# Changes to a minibinder for an RNHCP domain-containing protein

The target is an RNHCP domain-containing protein from the Microgenomates group.

Target sequence: MAGFFVGKEVKVKNYDWKYTFEKRKAKAYNREQKAGGFTCSHCKQFIVIDDSMGTAHRNHCNYCLWSKHVDLQKPGDRKATCHGGMQPVGLTFKDEGNDKYGNPRQGELKIVHRCAADLAISTNRIAADDDVDALFNILYAAMSLDHEVVAQLQHADVMLLEANDRKMIEVQLFGK

Starting minibinder: QDPEDLSPEEQWLLRRAAHKEAQAFLKARKDGETSETVDEFFARIEGRGPLSSNQREYLARLKIAVAIIYAQQ

Structure prediction before any mutation:
Amino acid sequence: MAGFFVGKEVKVKNYDWKYTFEKRKAKAYNREQKAGGFTCSHCKQFIVIDDSMGTAHRNHCNYCLWSKHVDLQKPGDRKATCHGGMQPVGLTFKDEGNDKYGNPRQGELKIVHRCAADLAISTNRIAADDDVDALFNILYAAMSLDHEVVAQLQHADVMLLEANDRKMIEVQLFGK
Amino acid sequence: QDPEDLSPEEQWLLRRAAHKEAQAFLKARKDGETSETVDEFFARIEGRGPLSSNQREYLARLKIAVAIIYAQQ
Repeated sequence: MAGFFVGKEVKVKNYDWKYTFEKRKAKAYNREQKAGGFTCSHCKQFIVIDDSMGTAHRNHCNYCLWSKHVDLQKPGDRKATCHGGMQPVGLTFKDEGNDKYGNPRQGELKIVHRCAADLAISTNRIAADDDVDALFNILYAAMSLDHEVVAQLQHADVMLLEANDRKMIEVQLFGK
Repeated sequence: QDPEDLSPEEQWLLRRAAHKEAQAFLKARKDGETSETVDEFFARIEGRGPLSSNQREYLARLKIAVAIIYAQQ
């Protein structure tokens, strides 16, 4: 099997070099994506996008947890602010239904966002560099949300986590 | 005492089940699929059997969800 043997040295070396090269290409691409970043319209901090931290696709600020859409255009829009931003209003677990044995399963932790302009609700993934204190502040602040917001979330089938869920959230964040 | 031994995940899932049942009931009322009053609904849930602490929590969560949604009408 000369092809396997040459392919093993070349494939193992080319595979190792190609695998390492492809891994370095992905990290370089991620770093190029994170060489830039965006400014949070809410807290005004600069948010670095770092593909090596898995944040290449996040849209929210890791400090204040407000979401930002990078292409907020201003065609005569005097709102150069984040008033149309997505406010973090709480935490939830994604509804994953049942596992293959019929047992209900807990989904991954999500940030619940509510648009300040059109009141749309979304849930978004936690990023690895999200500020843990900010996450827990959102958890506790959700207990004091306006009644109308809580009702809106319930109509949208979003159930908020509460203060006594902290330990379960820590399992999701820290692996236990 | 088995019902009180739910894991945190199971407790969350119990609360989610209560939330979904409240939504289903209120949707059925809005759609005209039931004439059951809110009080009759709660009595039916209580009538399912003796209320363990988990079932009391389920009912409490159910009542809170109904009250919030109902008050917004």

All structures and effects here are computed predictions, and none has experimental confirmation.

## 1. Arg15→Pro/Arg16→Asp

Against the starting design, our first baseline, Arg15→Pro/Arg16→Asp is predicted to bind far more weakly. In the binder's first helix, Arg15 forms salt bridges with target Glu162 and Asp165, and Arg16 with target Asp95. The mutant cannot be placed reliably. Proline may distort the helix and aspartate may repel Asp95, but their effects cannot be separated.

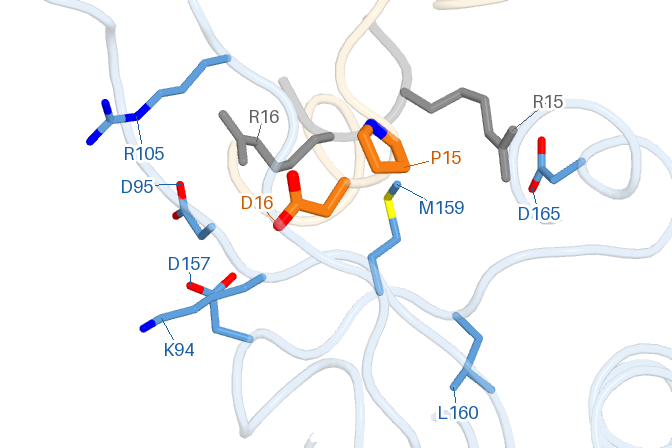
Arg15→Pro/Arg16→Asp laid onto the earlier pose near target Asp95, Met159 and Asp165, with old side chains gray, new ones orange and target residues blue. Dashes in these pictures mark polar contacts in a single prediction; the description keeps to bonds found in a majority of the models.

## 2. Gln23→Asn

The model says Gln23→Asn strengthens the interface. This first-helix residue keeps its hydrogen bond to the backbone of target Gln154 and adds bonds to the Gln154 and Asp157 side chains. The shorter amide seems to fit this polar patch better, although binder Pro8, Glu9 and Lys20 each lose a contact. This becomes the baseline.

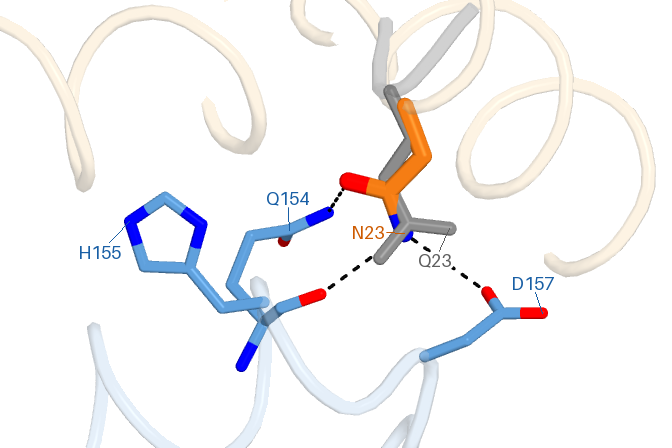
Gln23→Asn beside target Gln154, His155 and Asp157.

## 3. Arg16→Ile/Ile68→Asn

In silico, Arg16→Ile/Ile68→Asn should lower affinity sharply. Isoleucine cannot replace the salt bridge from binder Arg16 to target Asp95. In the binder's third helix, polar asparagine replaces an isoleucine lying against nonpolar target Val150 and Ala151. No dependable pose emerges, and either change could be responsible.

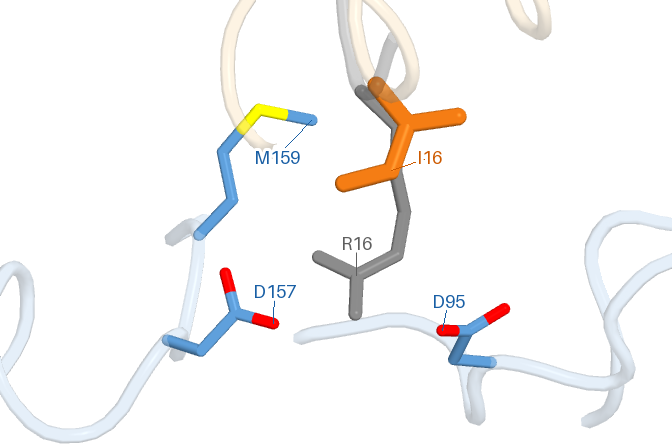
Arg16→Ile laid onto the earlier pose near target Asp95, Asp157 and Met159.

## 4. Lys20→Tyr

Compared with the baseline, Lys20→Tyr is expected to bind much more weakly. Binder Lys20, one helical turn beyond Arg16, also pairs with target Asp95. With tyrosine the placement becomes uncertain, suggesting that this acidic loop favors a flexible, positive side chain over a bulky neutral ring.

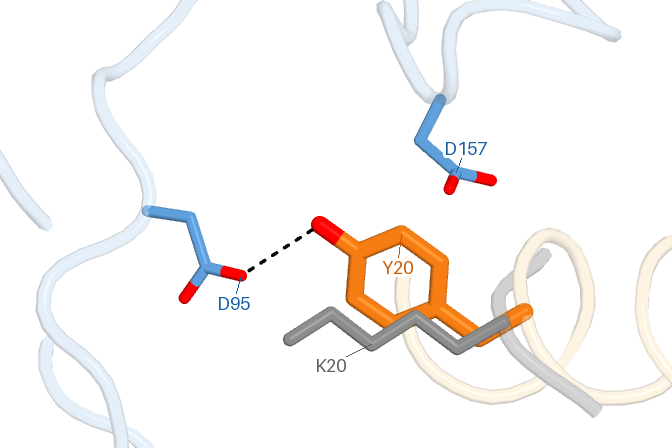
Lys20→Tyr near target Asp95 and Asp157.

## 5. Glu10→Gln

According to the model, Glu10→Gln strengthens the interface. Neither side chain makes lasting contact with the target, though nearby binder Pro8 regains its contact with target Met168. Removing a negative charge may help near an acidic surface, but that is conjecture. The baseline now carries Gln10 and Asn23.

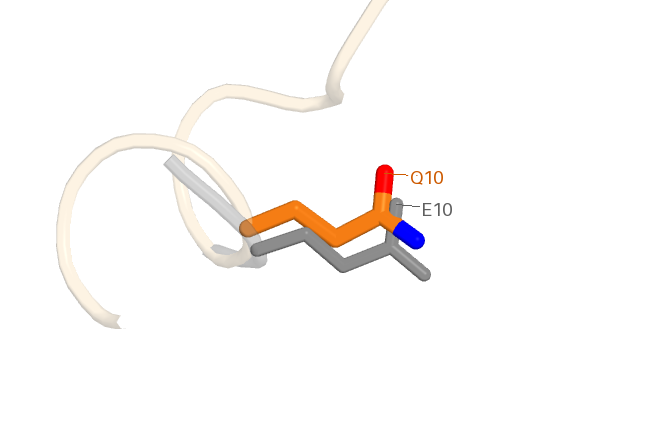
Glu10→Gln, with no target residue close enough to draw.

## 6. Glu9→His/Asn23→Asp

Glu9→His/Asn23→Asp should, by computation, greatly reduce affinity. Binder Glu9 rests against target Gln106, whereas histidine only grazes that region. Binder Asp23 keeps a hydrogen bond to target Gln154 but loses those to its backbone and to Asp157, and binder His19 also loses its bonds to both residues. Repulsion between the two aspartates is plausible, although His9 may contribute.

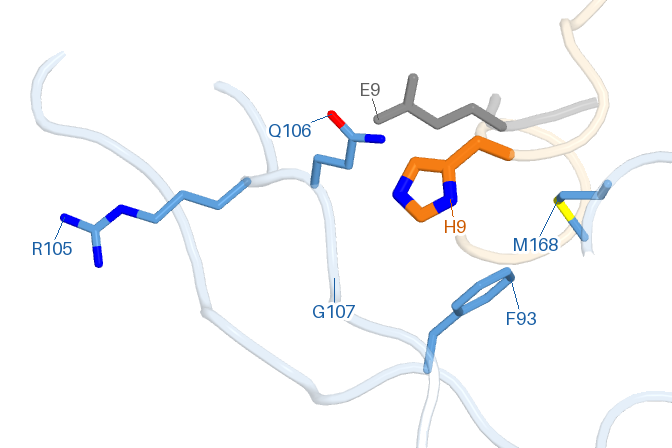
Glu9→His near target Arg105, Gln106 and Met168.

## 7. Gly47→Ala

The Gly47→Ala mutant and the baseline are predicted to bind about equally. This position in the binder's second helix has no steady hold on the target with either residue. Alanine generally favors helices, but no benefit shows here, so Gly47 stays.

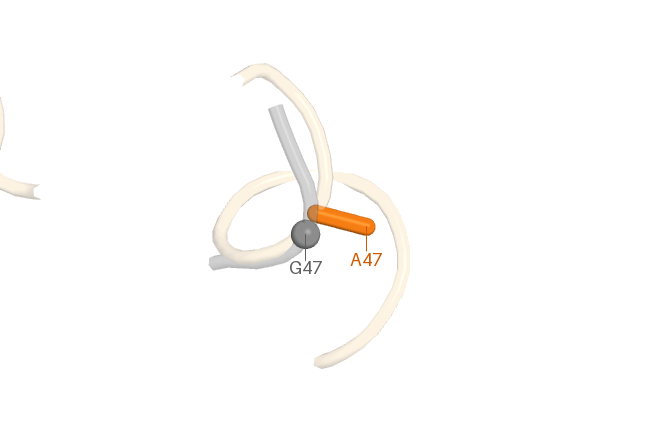
Gly47→Ala, with no target residue within drawing range.

## 8. Leu13→Ala

The model says Leu13→Ala leaves the interface about as strong as before. Binder Leu13, in the first helix, lies against the target loop of Pro104, Arg105 and Gln106, while alanine only brushes Pro104. Binder Gln72 gains a contact with target Glu148. The leucine appears dispensable, but the baseline is unchanged.

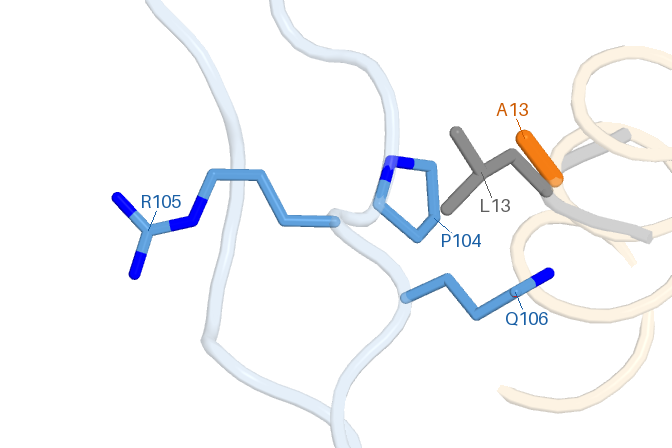
Leu13→Ala beside target Pro104, Arg105 and Gln106.

## 9. Gln11→His/Leu13→Ala

In silico, Gln11→His/Leu13→Ala should raise affinity. Binder position 11 makes no lasting target contact before or after, and Ala13 again just skims target Pro104. However, binder Trp12 gains contacts with target Pro104 and Arg105, and binder Glu9 shifts from target Gln106 to Met168. Since Ala13 alone is neutral, His11 probably helps indirectly, at least alongside it. Both changes enter the baseline.

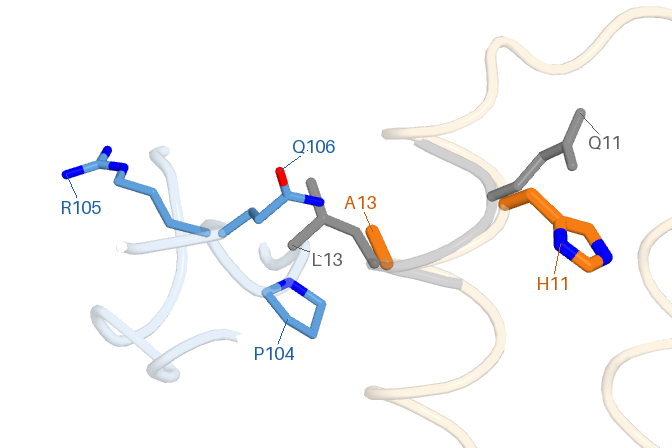
Gln11→His/Leu13→Ala with target Pro104, Arg105 and Gln106.

## 10. Arg15→Ala

Set against the baseline, Arg15→Ala is predicted to bind far more weakly. Binder Arg15 leans on target Met159 and pairs with Glu162 and Asp165, and the mutant has no trustworthy pose. Alanine removes both the charge and the long side chain, so this mutant alone cannot show which matters.

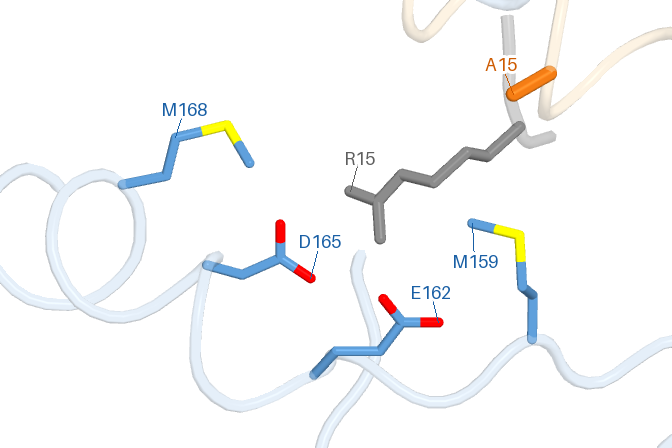
Arg15→Ala laid onto the earlier pose near target Met159, Glu162 and Asp165.

## 11. Gln72→Arg

In the model, Gln72→Arg leaves interface strength essentially intact. Near the end of the binder's third helix, Gln72 touches target His147, Glu148 and Ala151. Arginine holds none of these steadily, despite its charge complementing Glu148. These edge contacts seem to contribute little, and Gln72 stays.

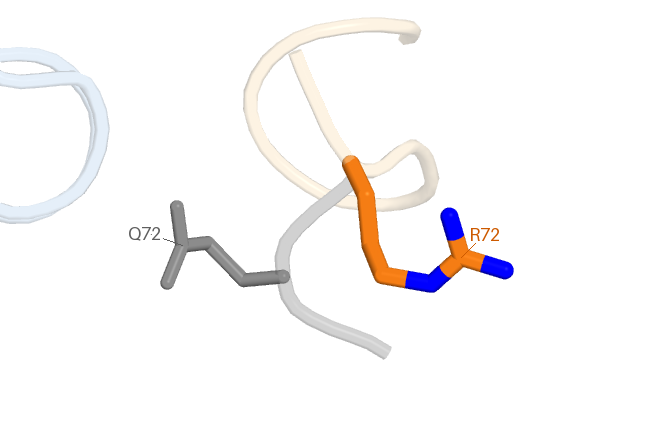
Gln72→Arg, with the old binder laid onto the new pose and no target residue close enough to draw.

## 12. Ala13→Gln/Asn23→Arg

Computationally, Ala13→Gln/Asn23→Arg should lower affinity. Binder Gln13 adds hydrogen bonds to target Gln106 and the Arg105 backbone. Binder Arg23 forms a salt bridge with target Asp157 but loses the bond to the Gln154 side chain. Meanwhile, binder Trp12 trades the target's Pro104 loop for Leu160 and Leu161. That shift may outweigh the new polar bonds, though neither change can be singled out.

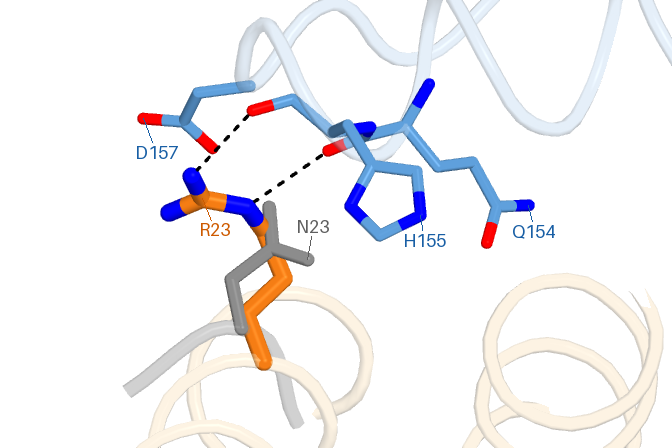
Asn23→Arg beside target Gln154, His155 and Asp157.

## 13. Arg15→Met

Relative to the baseline, Arg15→Met is predicted to bind more tightly. The salt bridges to target Glu162 and Asp165 disappear, and methionine makes only glancing contact with target Met159. Elsewhere, binder His19 gains hydrogen bonds with target Gln154 and the Val158 backbone, and binder Tyr58 meets Met159, while binder Arg16 and Ala17 shed some contacts.

Given the alanine result, side-chain length seems to matter more than charge here, perhaps by helping neighbors settle. Met15 joins the baseline.

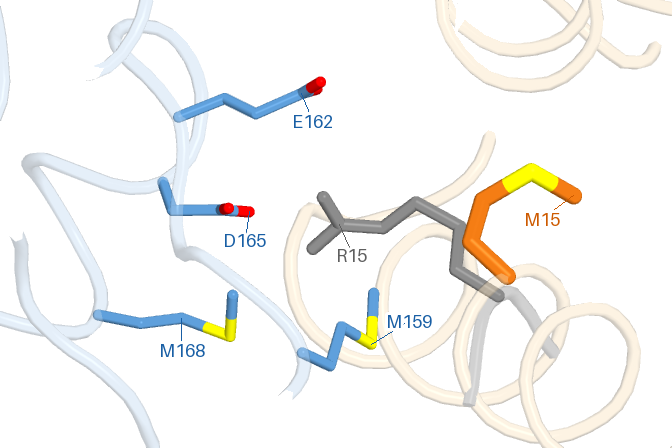
Arg15→Met near target Met159, Glu162 and Asp165.

## 14. Arg61→Lys

The model says Arg61→Lys severely weakens the interface. From the binder's third helix, Arg61 forms a salt bridge with target Glu162. Lysine keeps the charge, yet the mutant cannot be positioned with confidence. The bridge may need arginine's longer reach and its ability to donate paired hydrogen bonds.

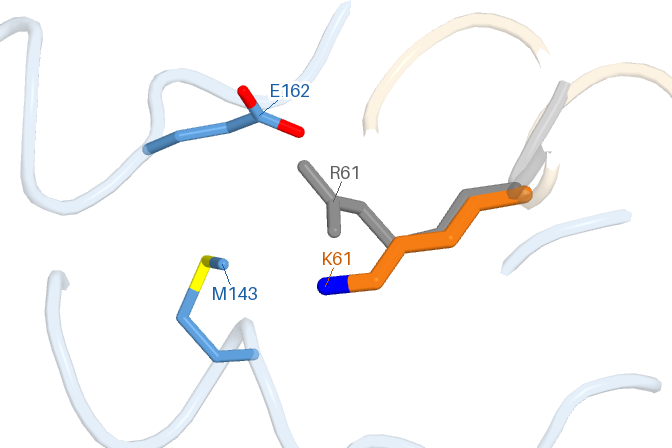
Arg61→Lys laid onto the earlier pose near target Met143 and Glu162.

## 15. Arg61→His

In silico, Arg61→His should cut affinity steeply. Histidine is shorter than arginine and mostly uncharged at neutral pH, making it a poor partner for target Glu162. Again no reliable pose results, which supports a specific need for arginine at this binder position.

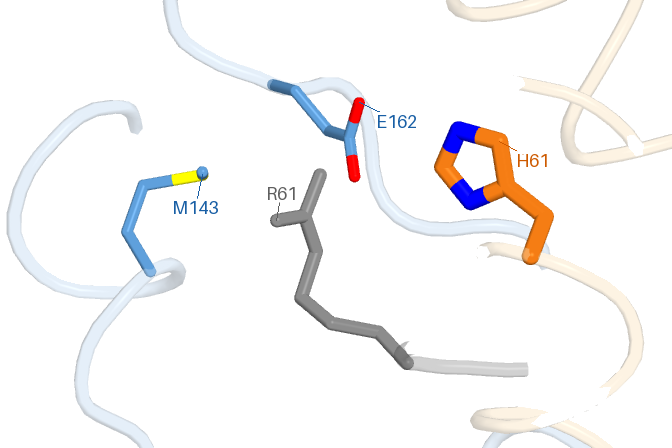
Arg61→His laid onto the earlier pose near target Met143 and Glu162.

## 16. Glu9→Pro/Arg16→Lys

Glu9→Pro/Arg16→Lys is expected to bind about as well as the baseline. Binder Pro9 keeps the contact with target Met168, and proline is often tolerated near the start of a helix. Binder Lys16 still lies against target Pro104 and Met159 but lacks arginine's salt bridges to Asp95 and Asp157. Its charge may still complement them from farther away. Neither change is kept.

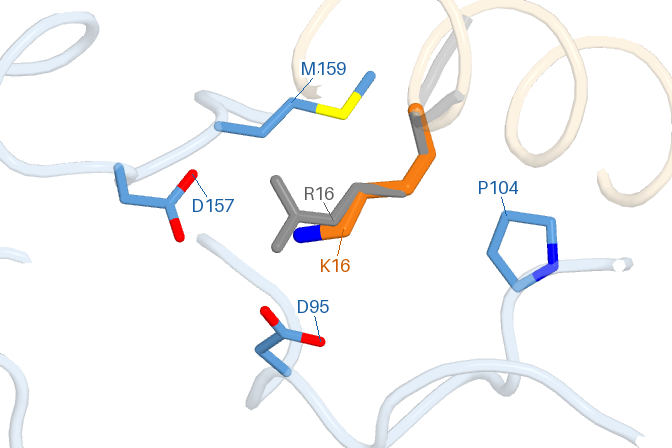
Arg16→Lys among target Asp95, Pro104, Asp157 and Met159.

## 17. Arg16→Met

The model says Arg16→Met greatly weakens the interface. Methionine offers a long side chain for target Pro104 and Met159 but no charge for Asp95 and Asp157, and the pose becomes unreliable. Across the mutants at binder position 16, only lysine is tolerated, which points to a need for positive charge.

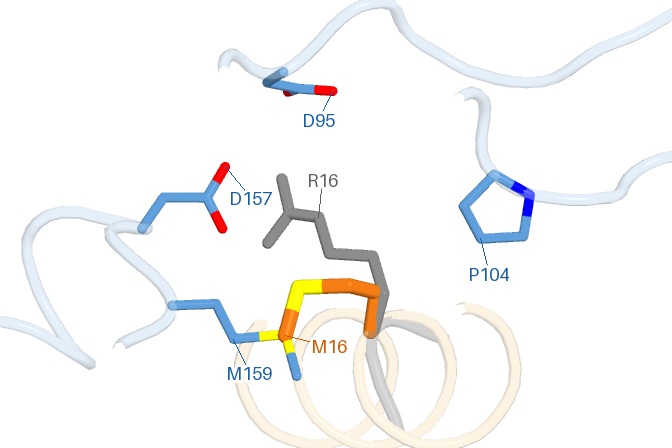
Arg16→Met laid onto the earlier pose among target Asp95, Pro104, Asp157 and Met159.

## The final design and what the target wants

The best design comes from mutant 13 and carries Glu10→Gln/Gln11→His/Leu13→Ala/Arg15→Met/Gln23→Asn. It is predicted to bind far better than the starting design, with a confidently modelled interface.

Final sequence: QDPEDLSPEQHWALMRAAHKEANAFLKARKDGETSETVDEFFARIEGRGPLSSNQREYLARLKIAVAIIYAQQ

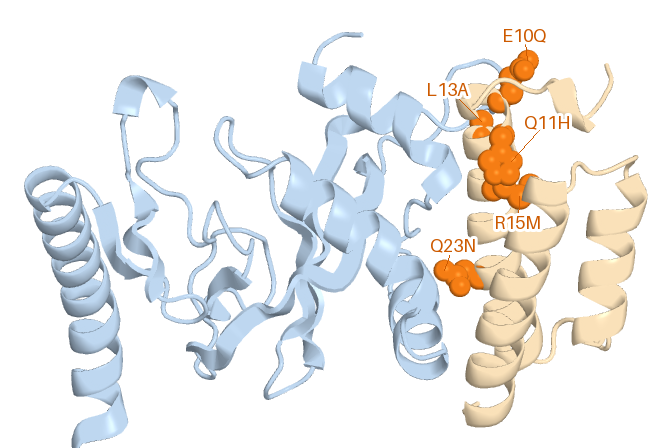
The final complex, with the target pale blue, the binder pale orange and side chains that differ from the start as orange spheres.

The predictions favor positive charge at three binder positions: arginine, or possibly lysine, at 16 facing target Asp95 and Asp157, lysine at 20 facing Asp95, and arginine specifically at 61 facing Glu162. Position 15 does best with long, neutral methionine, and position 23 with a short amide beside target Gln154. Gln10 and the His11/Ala13 pair appear to help indirectly.

The modelled interface also rests on binder Trp12 against target Phe93, Pro104, Met159 and Met168, on binder His19 bonding to target Gln154, and on binder Ile64, Ala65, Ile68 and Ile69 along the target helix from His147 to His155. None of these is changed on its own, so their preferences remain untested.

The predictions argue against removing the charge at 16, a neutral ring at 20, alanine at 15, and lysine or histidine at 61. Proline at 15, asparagine at 68 and charged residues at 23 are also suspect, though each fares poorly only as part of a double change.